# A nanobody against the sulfurtransferase-like protein YedF

This site on YedF, a selenium metabolism protein from the Terrabacteria group, poses a mixed chemical problem. Glutamates lie among nonpolar side chains and small polar groups, spread over helices, strands and loops. A binder has to cover that surface while compensating for the water it displaces from charged and polar atoms.

Target sequence: MKHTQGERNLKMSGKVVCIATDKMGHGNDELGSKLMKAFVYALTEAEELPSHVLLYNGGAYLSQEGAETVEDLKKLEEKGVEILTCGTCTEFFNISETVAVGAITNMYEIVEICTEADSVIRP

Starting nanobody (VHH) sequence: QWQLVESGGGLVQAGGSLRLSCTASGFTASRYDVGWYRQTAGNEREWVAFIKGGGGTGYADSVKGRFTISRDNAKNTVYLQMNSLKPEDTAVYYCATVRYNDFGDIEYWGQGTPVTVSS

The two are predicted to dock like this:
Amino acid sequence: MKHTQGERNLKMSGKVVCIATDKMGHGNDELGSKLMKAFVYALTEAEELPSHVLLYNGGAYLSQEGAETVEDLKKLEEKGVEILTCGTCTEFFNISETVAVGAITNMYEIVEICTEADSVIRP
Amino acid sequence: QWQLVESGGGLVQAGGSLRLSCTASGFTASRYDVGWYRQTAGNEREWVAFIKGGGGTGYADSVKGRFTISRDNAKNTVYLQMNSLKPEDTAVYYCATVRYNDFGDIEYWGQGTPVTVSS
């Protein structure tokens, strides 16, 4: 479905955060999970906020009911950061109905956001 | 199954108001983008308004200032409030959304609700 722009990016930088996994880095999975939680928390304290946080593949779990990252993602959303979870991913994992923060998007919007960004951060 | 059902259309005098409803079932509409479209005979459907899953809205130039899109999450319903109606607004109004499947989009459309604005 085509969407026509009717809004504006209010105070956001041209930075976009793309999170493809719920485990930051390669190595130990338990540590990776703790690092990802810490990364999202630290984003809430950043001086310059990203305009978007894009969640896909394993990263789609960060917006799920019960995930330790949900409260910090909600804090980012309250500050104007757009939290978007890949709909293909939530359908694949059968978790679309338990998304607890933000909205579900498509790959065309994800690509548009990334290609128009000044920088893309991938933790 | 994902379904959208429009209601609230009818006959109204120019300058009047109508509120259209788009009630969703089978999915949580507040997580998805939902749009309103309209169609007159012999023409393609024309985009009217959208509301994003995150709440941002947009309007076609022809309706800005007169139409307002909103939602009631408890009722899983998206509204189109149409004020200062003109005969040119006469059309069948549809709501629509998009669902991802494995590697592609699926569009879902309601059956439409007719609106007639008399002069």

Every structure and every effect on binding described here comes from computation, not from experiment. Numbering is sequential along each chain rather than by an antibody scheme. All swaps are in the binder, and each design is compared with the parent sequence, meaning the best one so far.

## CDR1 and CDR3 against the target's loop and helix

With R31F, the predicted association with the target deteriorates sharply. In the parent sequence, R31 of CDR1 hydrogen-bonds to the backbone of target V99 and G102, rests against target V99, A100, V101 and I104, and pairs its own backbone with that of I104. The F31 design has no reliable modelled placement. A phenyl ring cannot donate arginine's side-chain hydrogen bonds, which is a plausible cause, and R31 stays.

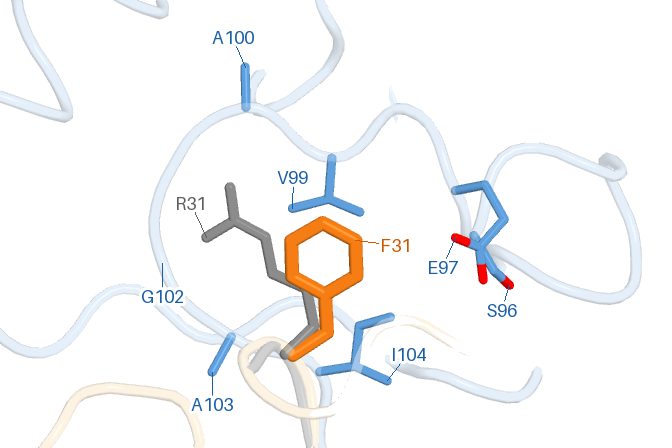
R31F is shown near target V99, A100, G102 and I104, with the old side chain in gray, the new one in orange and target residues in blue. Only one of the repeated predictions is pictured each time, with dashes for its possible hydrogen bonds; only those that persist from model to model count as bonds in the text.

If you make R99H, predicted binding goes far down. R99 in CDR3 forms a salt bridge with target E91, and with histidine there the complex cannot be modelled with confidence. Histidine is shorter and mostly uncharged at neutral pH, so it is probably a poor partner for that carboxylate. The swap is dropped.

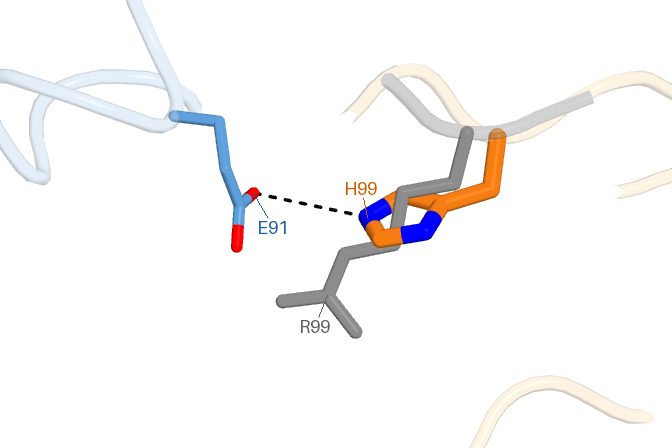
R99H is shown with target E91.

Here's the takeaway for G26A: modelled binding holds about steady. This CDR1 position only grazes target E97, whether it carries glycine or alanine. The added methyl group seems to have little to engage, and the parent sequence keeps G26.

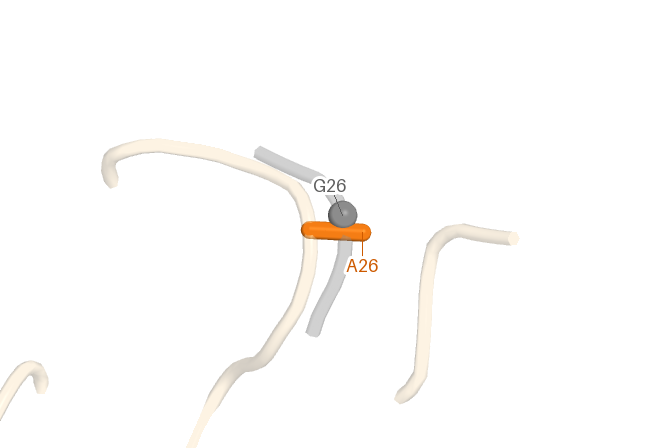
G26A is shown with no target residue close enough to draw.

When D102I is applied, binding is predicted to strengthen greatly. D102 in CDR3 hardly reaches target T88, whereas I102 settles against both T88 and F92 on a target helix. A branched hydrocarbon likely suits the threonine methyl and the aromatic ring, and removing a negative charge near an acidic surface may also help. D102I enters the parent sequence.

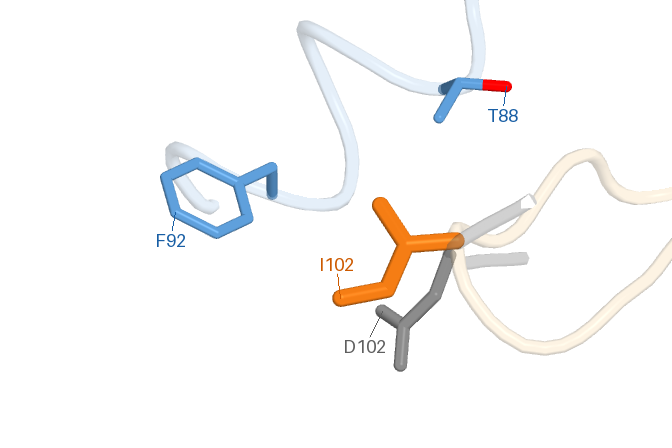
D102I is shown with target T88 and F92.

R99A, applied to this new parent sequence, yields a much looser predicted binder. R99 both lies against target E91 and pairs with its charge, while A99 makes no lasting target contact. Binder N101 now leans on E91, but that neutral contact apparently cannot replace the salt bridge. R99 is retained.

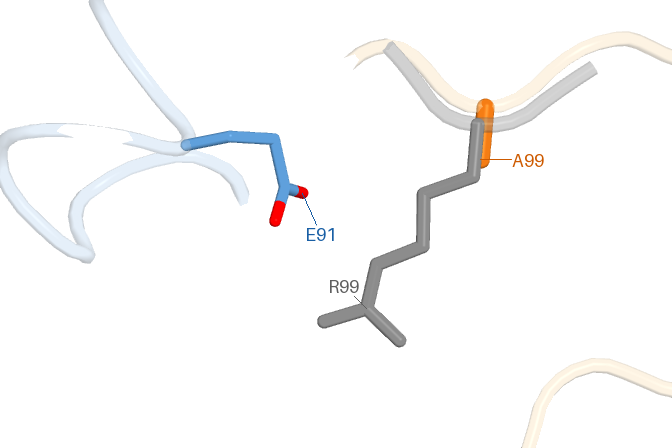
R99A is shown with target E91.

Logged I106E. Predicted affinity for the target: roughly maintained. Neither side chain at this CDR3 position contacts the target consistently, which may be why the new charge is tolerated. Elsewhere, a backbone hydrogen bond appears between binder T28 and target E97, with no evident benefit. The swap is not carried forward.

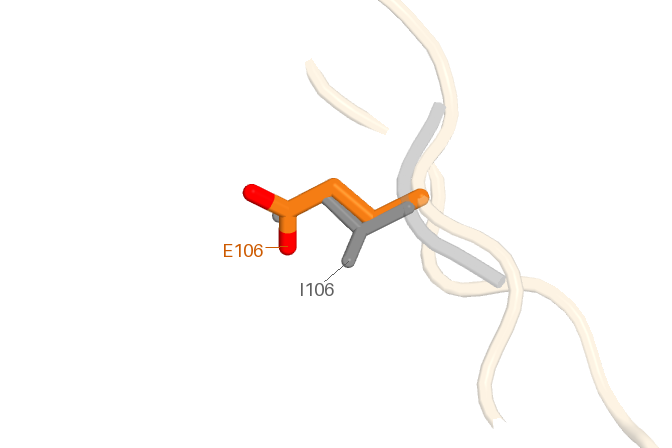
I106E is shown with no target residue within drawing range.

## Binder loops around target E91 to I104

With G53I+A96F, the modelled association deteriorates severely. In the parent sequence, G53 of CDR2 brushes target A103, and A96 of CDR3 brushes target M1. The new design has no dependable pose. Either larger side chain might crowd its surroundings, and losing glycine might strain the loop, but the two effects cannot be separated. Both swaps are discarded.

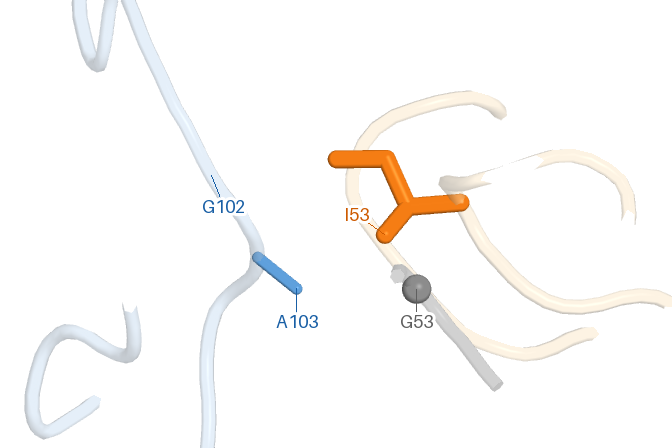
G53I is shown with target G102 and A103.

If you make T28V+R99L, computed binding drops steeply. Valine lacks the hydroxyl of binder T28, which hydrogen-bonds to target E97, and leucine lacks the charge that R99 offers target E91. No trustworthy arrangement of the complex emerges. Given the single swaps at binder position 99, losing arginine could be explanation enough, so the cost of T28V remains unknown. Neither is kept.

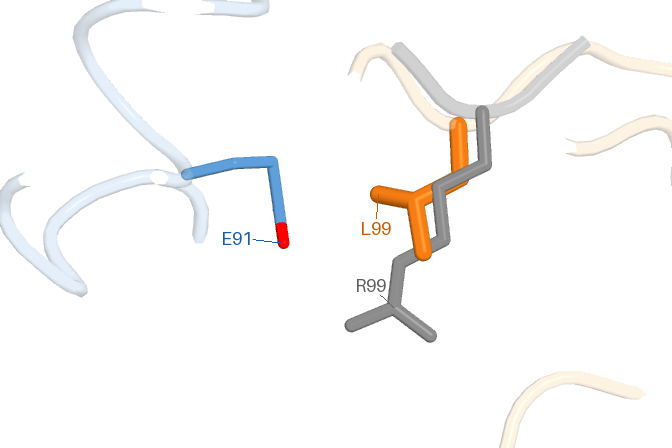
R99L is shown with target E91.

The takeaway for R31K is that predicted binding deteriorates. K31 keeps the backbone pairing with target I104 and still touches target V99 and I104. Its hydrogen bonds, however, go to the target backbone at E97 and V99 instead of V99 and G102, and contact with target V101 is lost. Positive charge alone seems insufficient: arginine's flat, branched set of donors probably fits this loop better than lysine's single amine. R31 remains.

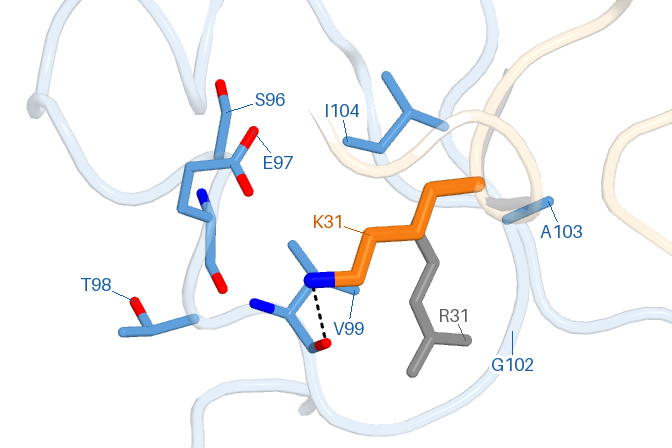
R31K is shown with target E97, V99, G102 and I104.

## CDR2, the tip of CDR3 and nearby target glutamates

When G54T is applied, the hold on the target is expected to strengthen. G54 in CDR2 makes only glancing contact with target A103, while T54 rests against target E82 on a strand. A small side chain appears to supply contact surface that glycine lacks. G54T joins D102I in the parent sequence.

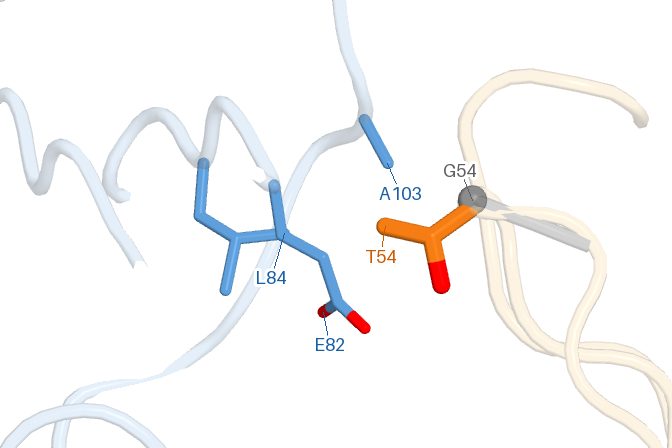
G54T is shown with target E82, L84 and A103.

G56R+N101G yields a tighter predicted binder. G56 in CDR2 has no regular target partner, but R56 forms a salt bridge with target E82. In CDR3, N101 skims target T88, and G101 skims both T88 and E91. The new charge pair is an appealing explanation, although neither swap is tested alone and the credit belongs to the two together. Both are carried forward.

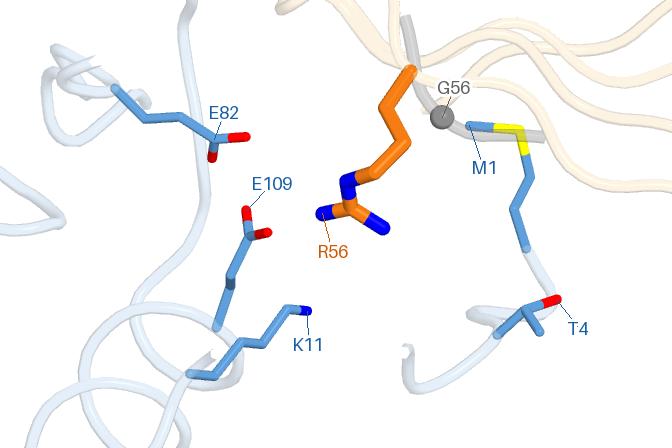
G56R is shown with target M1, T4, K11, E82 and E109.

Logged T54R+I102T. Computed affinity: much worsened. R54 lies against target E82 as T54 does, but the salt bridge from binder R56 to E82 disappears. T102 touches target T88 and F92, where I102 in this parent sequence touches F92. Two nearby arginines may interfere with each other, and threonine offers the aromatic ring less nonpolar surface. Either could matter, and both swaps are set aside.

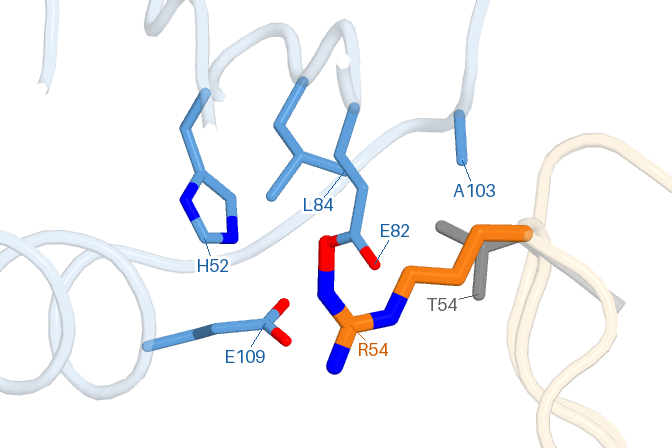
T54R is shown with target H52, E82, L84, A103 and E109.

With G35R+K52N, the predicted association weakens. Position 35 in CDR1 has no persistent target contact before or after. K52 in CDR2 forms a salt bridge with target E109, while N52 has no stable partner. An unfavorable approach of binder D33 to E109 also goes away, evidently without making up the difference. The lost bridge may be responsible, but a bulky R35 could also disturb the binder. The parent sequence stands.

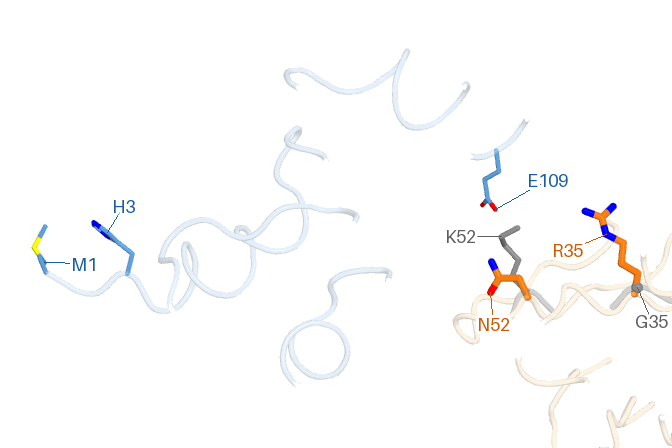
G35R+K52N is shown with target M1, H3 and E109.

If you make G101S, predicted binding more or less stays put. G101 in CDR3 lightly touches target T88 and E91, and S101 lightly touches only T88. The hydroxyl seems to add little at this marginal contact, so G101 is kept.

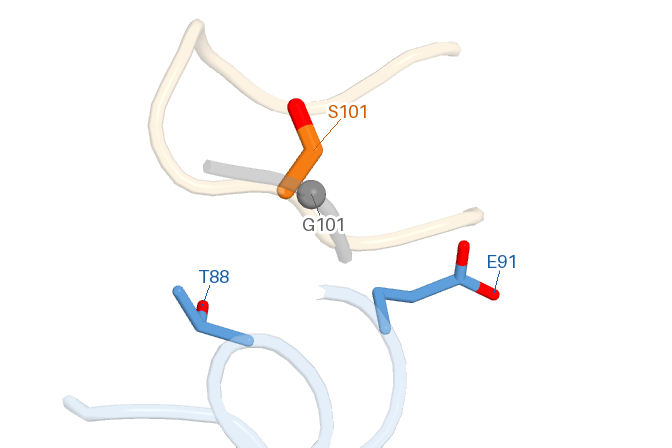
G101S is shown with target T88 and E91.

Here's the takeaway for T54G: modelled binding deteriorates. Returning to glycine trades the packing against target E82 for a faint contact with target A103, and the binder shifts on the target. This agrees with the forward swap and suggests that T54 helps seat CDR2 even with R56 present. T54 stays.

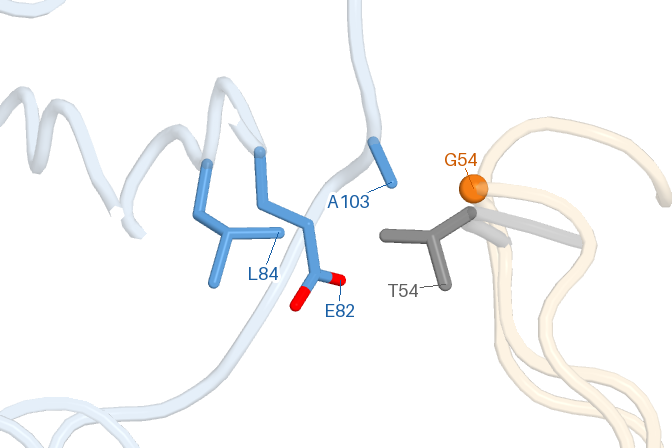
T54G is shown with target E82, L84 and A103.

## The interface as a whole

The best design overall carries G54T+G56R+N101G+D102I. It is predicted to bind far better than the starting nanobody, and its interface is modelled with confidence.

Final sequence: QWQLVESGGGLVQAGGSLRLSCTASGFTASRYDVGWYRQTAGNEREWVAFIKGTGRTGYADSVKGRFTISRDNAKNTVYLQMNSLKPEDTAVYYCATVRYGIFGDIEYWGQGTPVTVSS

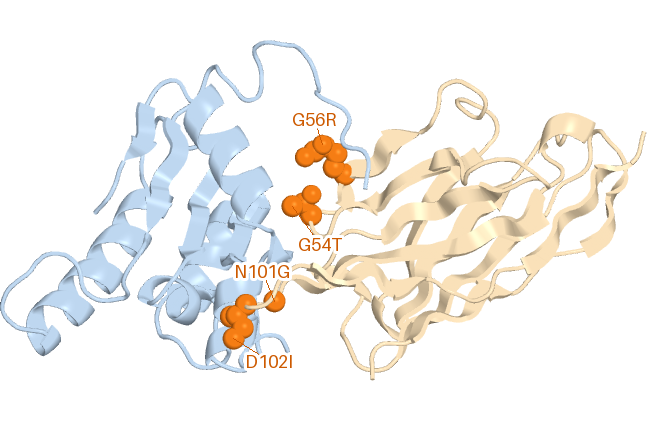
The whole final complex is shown with the target in pale blue, the binder in pale orange and the side chains that differ from the start as orange spheres.

The predictions favor arginine at binder position 31, donating hydrogen bonds to the backbone of target V99 and G102, and at position 99, pairing with target E91. They also favor nonpolar isoleucine at binder position 102 against target F92, and compact threonine at position 54 against target E82. Salt bridges from binder K52 to target E109 and from binder R56 to target E82 suit this acidic surface, although the evidence for each comes from paired swaps.

In the final model, binder T28 hydrogen-bonds to target E97, binder Y32 covers target I104, and binder Y100 lies across target G87, I104, T105 and N106, but none is tested individually. Binder D33 remains near the like charge of target E109. The single swaps at binder positions 26, 101 and 106 make little predicted difference.

The predictions argue against replacing R31, even with lysine, removing the charge at binder position 99, or returning position 54 to glycine. More tentatively, they disfavor added bulk at binder positions 53 and 96 together, and a second arginine at 54 combined with a polar residue at 102. Overall, they favor positive groups placed to reach particular carboxylates and backbone oxygens, with nonpolar packing on the target's helix.